Engineer: This site on the endoribonuclease YbeY from Lentisphaerota mixes greasy side chains with charged ones, across helices and strands. How does a 63-residue minibinder cover the first kind without stranding the second?

The target is: MSISLAKEAGRPALRRRRQLLTVLKAAATLAGLEHECGVIAVCLLGKKHMAELNEAFLNHHGPTDVLTFDLRQDARPSAPAITDDDELVIAEIDVCPAVAVEYVGAHGGNPSRELVLYIVHGMLHLSGEDDQTPAARRAMRAAEKRVMDALSQRFDLERFF

The starting binder is: MKLSDKLRVILFLRELDKGKIYIMLFIEFEGKKIVIRLPIESEDDYKALKKYLESKGIKVKSN

Modelled complex:
Amino acid sequence: MSISLAKEAGRPALRRRRQLLTVLKAAATLAGLEHECGVIAVCLLGKKHMAELNEAFLNHHGPTDVLTFDLRQDARPSAPAITDDDELVIAEIDVCPAVAVEYVGAHGGNPSRELVLYIVHGMLHLSGEDDQTPAARRAMRAAEKRVMDALSQRFDLERFF
Amino acid sequence: MKLSDKLRVILFLRELDKGKIYIMLFIEFEGKKIVIRLPIESEDDYKALKKYLESKGIKVKSN
Repeated sequence: MSISLAKEAGRPALRRRRQLLTVLKAAATLAGLEHECGVIAVCLLGKKHMAELNEAFLNHHGPTDVLTFDLRQDARPSAPAITDDDELVIAEIDVCPAVAVEYVGAHGGNPSRELVLYIVHGMLHLSGEDDQTPAARRAMRAAEKRVMDALSQRFDLERFF
Repeated sequence: MKLSDKLRVILFLRELDKGKIYIMLFIEFEGKKIVIRLPIESEDDYKALKKYLESKGIKVKSN
């Protein structure tokens, strides 16, 4: 399992991109995705792009901070012609740094840490957590805390923007 | 005709850093959802796909 990281042009500018990629690889392991075969694409998008996606697709979580697209199939056919260990994208996690900045402006905290939390949320959805009931939301928050605490012990999460 | 009323197609062109271009294609029919990520070489592929779908009477929401 690997992580790809891409960013739409615009503010806020991403800093320490390699360090963020390292954090996200660790986050995927902590979220229980280390045994997946393929690529999880993490895309940092602007507010306009996220709003267009959210409107078009009707997100299942309400806010436009993160959208998660599971590209895996329930029954995995013998995949055609992936010629080697190349680049099958099994999921895409779309997040908006500007939303993280706005949230922190209103509630305190750090925008880099908030963005990492959005991505961790998407990874936990891919691993099977949901947040559609109060009990599921509590479980999701507990899993988020577990992953974020573990990441904070290993990495500086506060200097990507 | 009535199929087009039951079919929802969403077509999103993405261009991200390093010039990677791809289409996110969302197809929903009677509650079933398919999401396809299609790498492409140019915006012309996106425009051609949109035009083709529209020529078949399919309502396409797009960026």

Analyst: The structures, and the outcomes judged from their interfaces, are all computed rather than measured. Initially, the binder's Ile10, Phe12 and Phe26 cover a patch around the target's Leu53, Ala56 and Phe57, while its Arg14 pairs with the target's Glu92 and Asp94.

Engineer: Each step changes the best design so far, and every change is in the binder. What about Leu16 to Lys, Asp17 to Trp and Lys61 to Met?

Analyst: Predicted affinity is lower, with no reliable pose. The originals supply packing around the target's Ala6 and salt bridges to its Arg17 and Glu55; any of these could be missed.

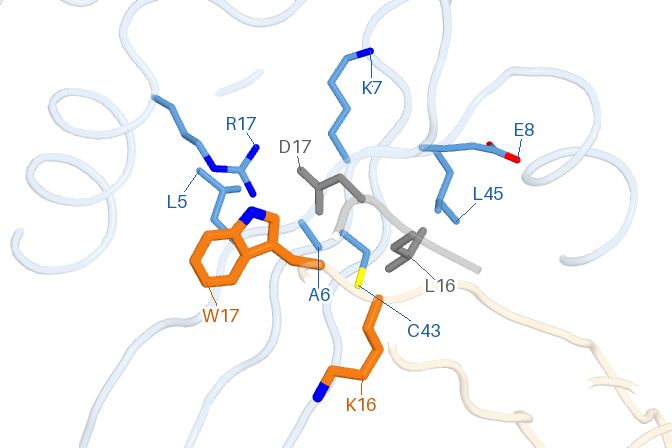
Asp17 to Trp and Leu16 to Lys, overlaid on the earlier pose near target Ala6, Lys7 and Arg17, with old side chains gray, new ones orange and target residues blue. Each close-up shows one of several predicted models, with close polar atoms joined by dashes; only those that persist from model to model count as bonds in the text.

Engineer: Arg14 to Lys, Tyr22 to Lys and Lys33 to Glu?

Analyst: Computed binding goes down, and the binder's placement becomes uncertain. Both Arg14 and Tyr22 engage the target's Glu92, and lysines may not reproduce that geometry, though no change is isolated.

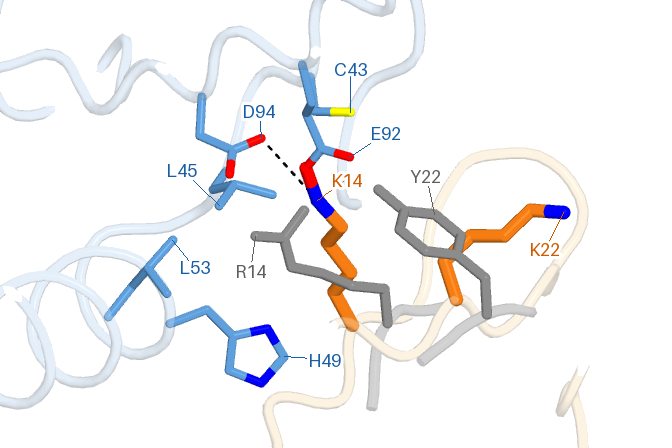
Arg14 to Lys and Tyr22 to Lys, near target His49, Glu92 and Asp94.

Engineer: Lys33 to Ala alone?

Analyst: Predicted affinity is lower, without a dependable pose. The lysine only grazes the target's Phe57, so the contacts don't explain this.

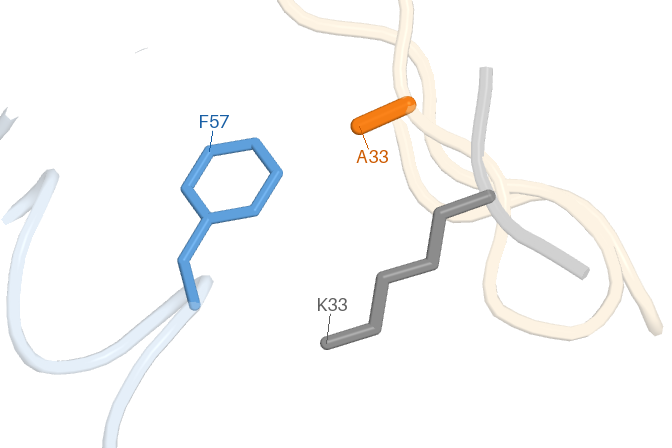
Lys33 to Ala, beside target Phe57.

Engineer: Asp17 to Tyr?

Analyst: Computed binding goes down, and no clear arrangement emerges. This loop aspartate hydrogen-bonds to the backbone of the target's Lys7 and pairs with its Arg17. Tyrosine cannot form that salt bridge, a plausible cause.

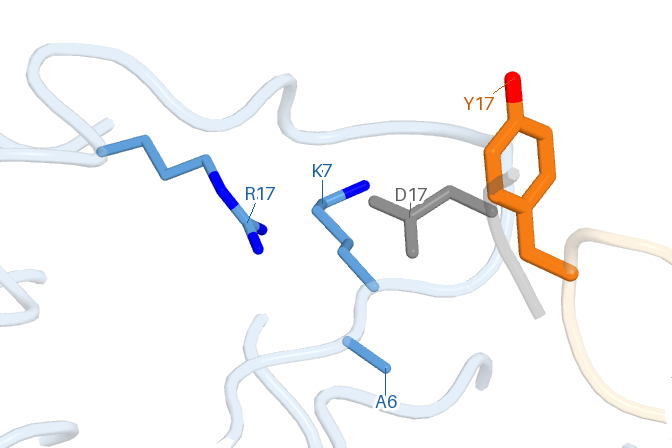
Asp17 to Tyr, near target Ala6, Lys7 and Arg17.

Engineer: Leu16 to Met with Asp17 to Leu?

Analyst: Predicted affinity is lower, and the pose is unresolved. Losing the charge opposite the target's Arg17 again fits, though methionine may contribute. The starting design still stands.

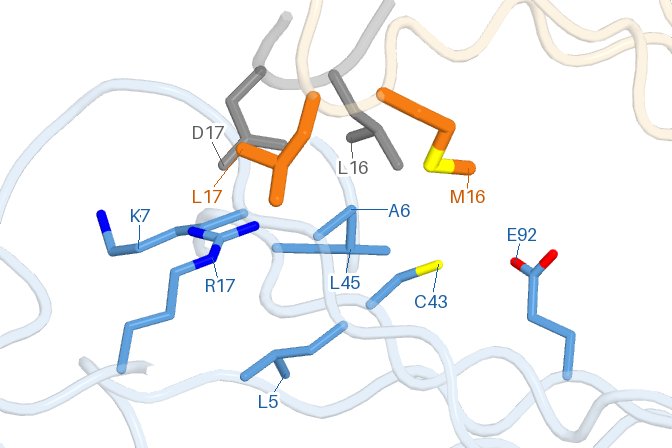
Leu16 to Met and Asp17 to Leu, overlaid on the earlier pose near target Ala6, Lys7 and Arg17.

Engineer: Phe12 to Arg, in the first strand?

Analyst: Computed binding goes up sharply, making this the best design so far. Phenylalanine lies against the target's His49, Glu52, Leu53 and Ala56. Arginine still touches His49, hydrogen-bonds to its backbone and forms a salt bridge with Glu52, so this helix face seems to suit a long cation. The pose also shifts, moving the binder's Ile10 onto the target's Leu53.

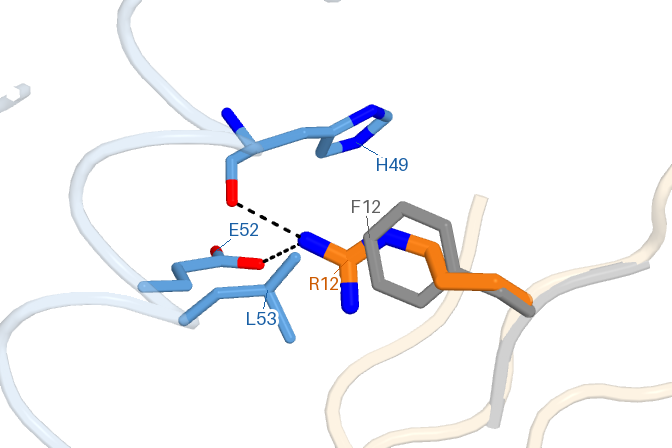
Phe12 to Arg, with the old binder overlaid on the new pose, near target His49, Glu52 and Leu53.

Engineer: Arg14 to Glu, Arg37 to Leu and Lys61 to Arg?

Analyst: Predicted affinity is much lower, with no trustworthy pose. Glutamate replaces the cation facing the target's Glu92 and Asp94, inviting repulsion, and leucine cannot make Arg37's hydrogen bond to the backbone of target Val89. Either could matter.

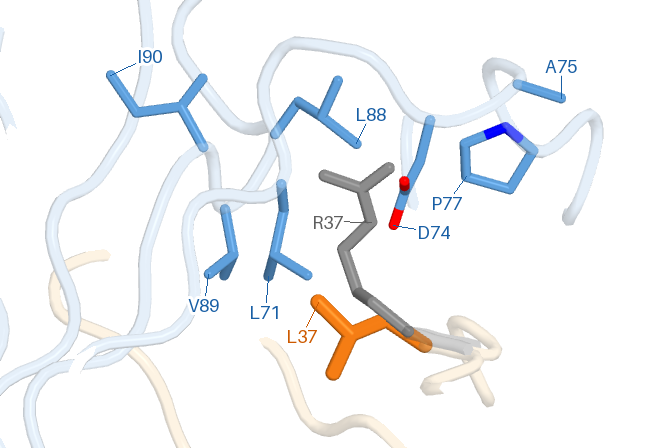
Arg37 to Leu, overlaid on the earlier pose near target Leu71, Leu88 and Val89.

Engineer: Glu28 to Ile and Lys61 to Leu?

Analyst: Computed binding goes up, and both carry forward. Glu28 hardly reaches the target's Ala56, whereas isoleucine rests on its Phe57; Leu61 touches the target's Glu52 as lysine did. Added hydrophobic cover is a reasonable explanation, but the credit cannot be divided.

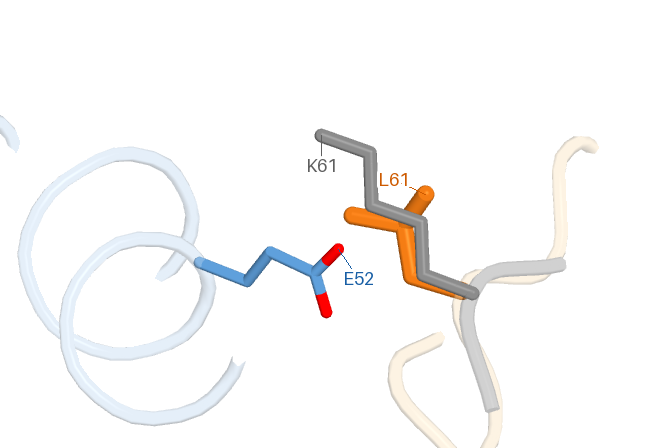
Lys61 to Leu, beside target Glu52.

Engineer: Arg12 to Lys with Glu41 to Gln?

Analyst: Predicted affinity is lower. Lysine keeps the salt bridge to the target's Glu52 but loses the packing on its His49, while binder position 41 makes no consistent contact either way. That suggests arginine's flat guanidinium group offers more than charge.

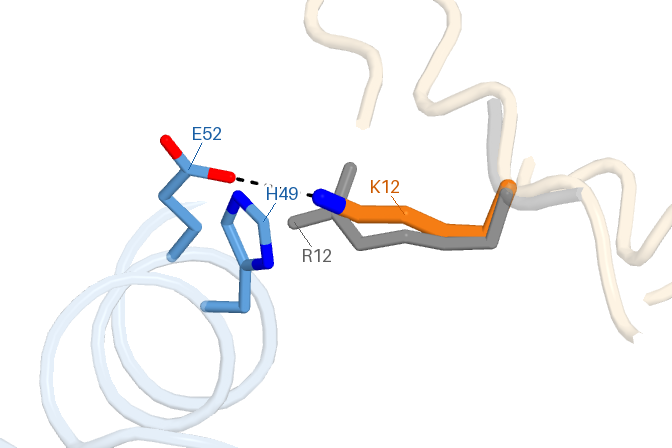
Arg12 to Lys, near target His49 and Glu52.

Engineer: Ile10 to Phe, Arg12 to Leu and Phe26 to Arg?

Analyst: Computed binding goes down steeply, leaving no credible pose. Together these enlarge a side chain against the target's Leu53, remove the partner of its Glu52 and put charge where Phe26 meets its Leu53, Phe57 and Phe69. Their individual costs are unknown.

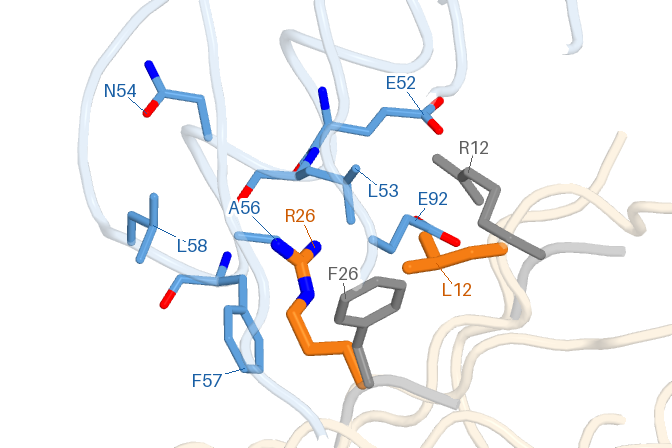
Phe26 to Arg and Arg12 to Leu, overlaid on the earlier pose near target Glu52, Leu53 and Phe57.

Engineer: Tyr22 to Phe, in the second strand?

Analyst: Predicted affinity is far lower. The ring still touches the target's Val89, but the hydrogen bond to its Glu92 and packing on its Ala41 disappear, and the binder's Arg14 stops packing on Glu92. The hydroxyl probably helps organize the interface around that carboxylate.

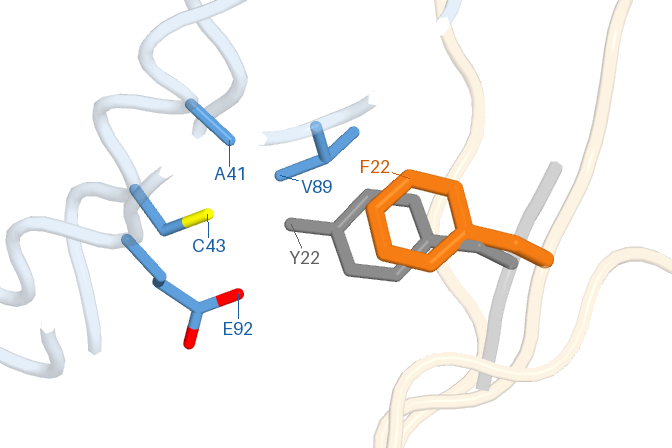
Tyr22 to Phe, near target Ala41, Val89 and Glu92.

Engineer: Phe26 to Tyr, Ile36 to Lys and Leu61 to Lys?

Analyst: Computed binding goes down a long way, despite new polar contacts. Tyr26 keeps the old packing and hydrogen-bonds to the target's Glu92, and Lys36 pairs with its Asp74. However, Lys61 only brushes the target's Glu52, and the binder's Arg14 loses packing on Glu92. Burying polar groups may cost more than their bonds repay.

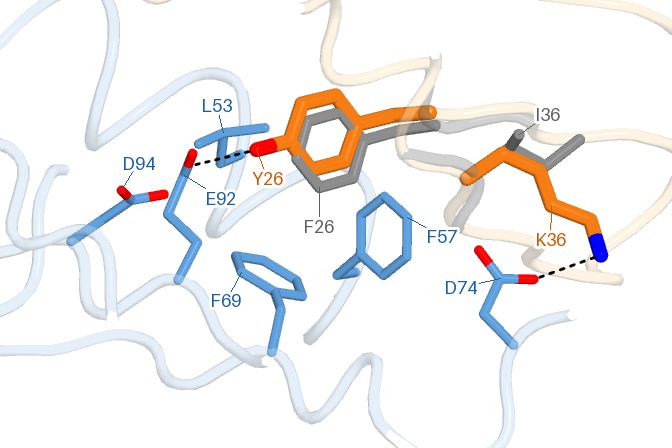
Phe26 to Tyr and Ile36 to Lys, near target Phe57, Phe69, Asp74 and Glu92.

Engineer: Arg14 to Tyr and Glu15 to Ala?

Analyst: Predicted affinity is much lower, and the docking is indeterminate. Glu15 scarcely touches the target, so the likelier cause is losing Arg14's salt bridges to target Glu92 and Asp94.

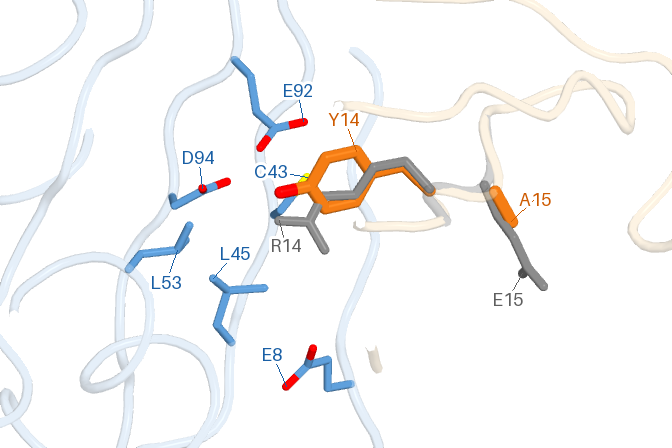
Arg14 to Tyr and Glu15 to Ala, overlaid on the earlier pose near target Cys43, Glu92 and Asp94.

Engineer: Leu16 to Asp, Lys20 to Asn and Lys59 to Ala?

Analyst: Computed binding goes up, and this becomes the best design so far. Position 16 trades the target's Val89 for its Ala6, Asn20 gives up a salt bridge to its Glu87, and position 59 still has no stable contact. The pose shifts, bringing the binder's Ile10 onto target Ala56 and Phe57, and Arg12 onto target Glu8. That reseating may explain the gain, which belongs to the set.

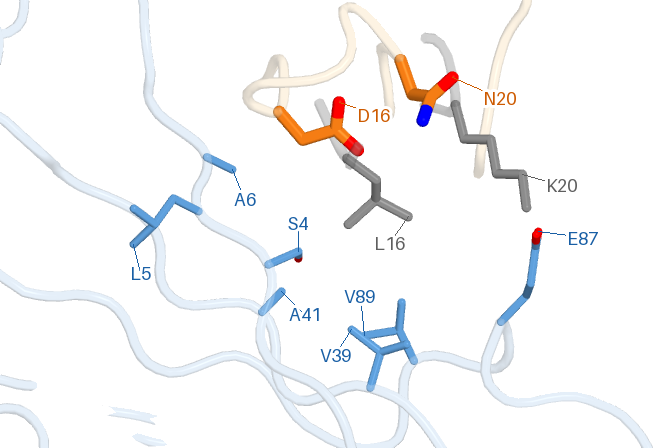
Leu16 to Asp and Lys20 to Asn, near target Ala6, Glu87 and Val89.

Engineer: Glu15 to Lys, Asp16 to Glu and Phe26 to Met?

Analyst: Predicted affinity is far lower, with no settled pose. Glu15 now pairs backbone to backbone with the target's Lys7, where another lysine could be repelled, and methionine removes the ring against its Phe57 and Phe69. The cause remains open.

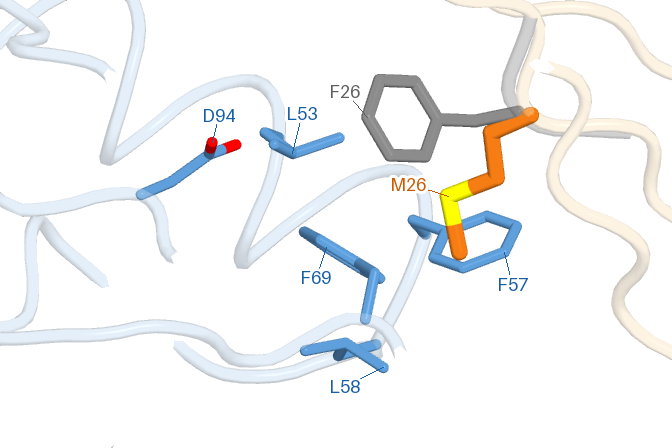
Phe26 to Met, overlaid on the earlier pose near target Leu53, Phe57 and Phe69.

Engineer: Asp16 to Glu by itself?

Analyst: Computed binding is essentially unchanged, so aspartate stays. Packing on the target's Ala6 gives way to a hydrogen bond with its Ser4, apparently an even trade. This points to the other changes, or the combination, for the previous step's loss.

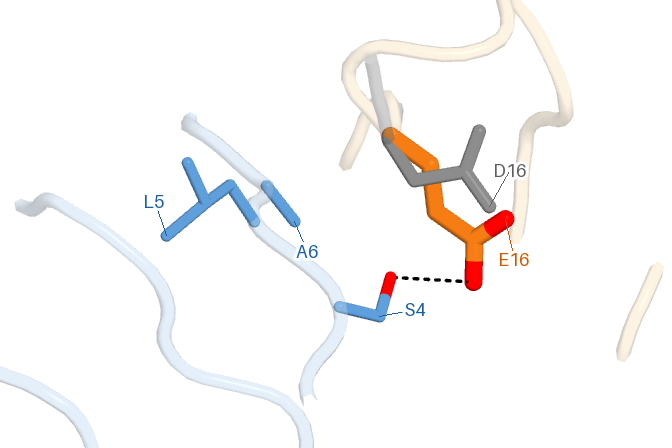
Asp16 to Glu, near target Ser4, Leu5 and Ala6.

Engineer: Arg14 to Pro and Met24 to Gln?

Analyst: Predicted affinity is much lower, and the binder finds no convincing position. Arg14 now bridges the target's Glu8, Glu92 and Asp94, with Met24 lying against Glu92. Proline removes the charge and may distort the strand, though glutamine could share the blame.

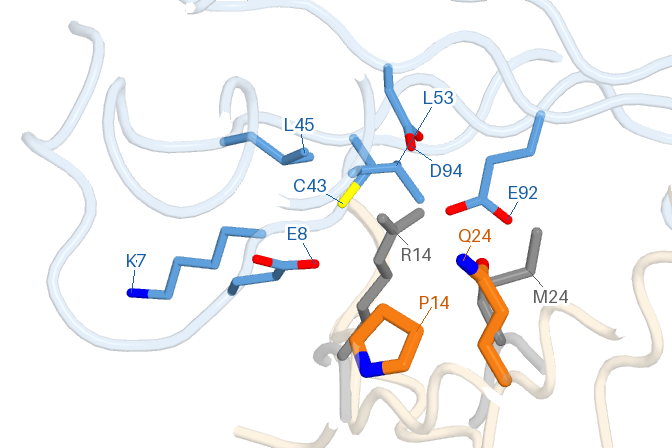
Arg14 to Pro and Met24 to Gln, overlaid on the earlier pose near target Glu8, Glu92 and Asp94.

Engineer: Arg14 to Lys with Asp16 to Trp?

Analyst: Computed binding goes down heavily, and the pose cannot be pinned down. Lysine may not span those target carboxylates as arginine does, or tryptophan may crowd the target's Ala6.

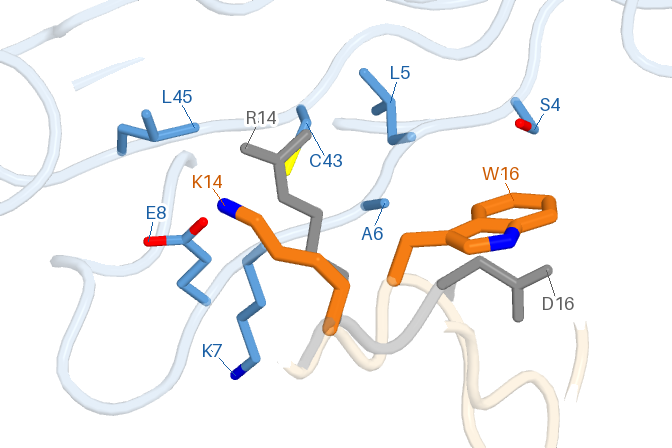
Arg14 to Lys and Asp16 to Trp, overlaid on the earlier pose near target Ala6, Glu8 and Cys43.

Engineer: Which design comes out best overall?

Analyst: The one carrying Arg12, Asp16, Asn20, Ile28, Ala59 and Leu61. Its predicted affinity is far higher than the start's, and its interface is confidently modelled.

Its sequence is: MKLSDKLRVILRLREDDKGNIYIMLFIIFEGKKIVIRLPIESEDDYKALKKYLESKGIAVLSN

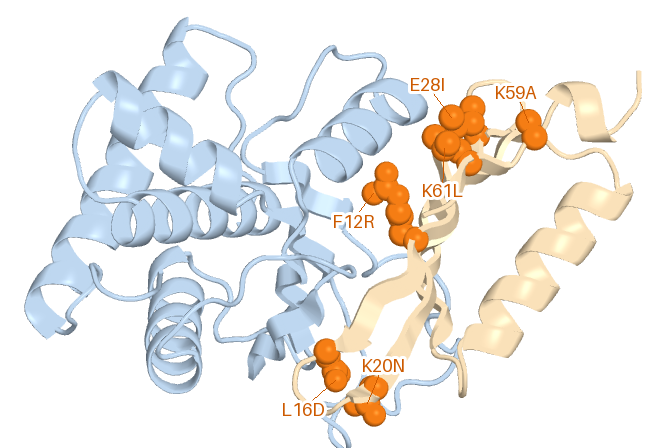
The final complex, with the target pale blue, the binder pale orange and side chains that differ from the start as orange spheres.

Engineer: So what does this target want from a binder?

Analyst: The predictions favor hydrophobic cover bordered by matched polar groups. The binder's Ile10, Phe26, Ile28 and Val35 cover the target patch around Leu53, Phe57 and Phe69. Arginine suits binder position 12, against target His49 and Glu52, and position 14, among target Glu8, Glu92 and Asp94, although Arg14 is never changed alone. Binder Tyr22 and Arg37 also engage target Glu92, while binder Asp17 pairs with target Arg17, and position 16 accepts either acidic residue.

They favor keeping Lys33 too, which ends up against the target's Phe57. They argue against removing Tyr22's hydroxyl or Asp17's charge and, less directly, against swapping lysine for the arginines at 12 and 14 or replacing Phe26.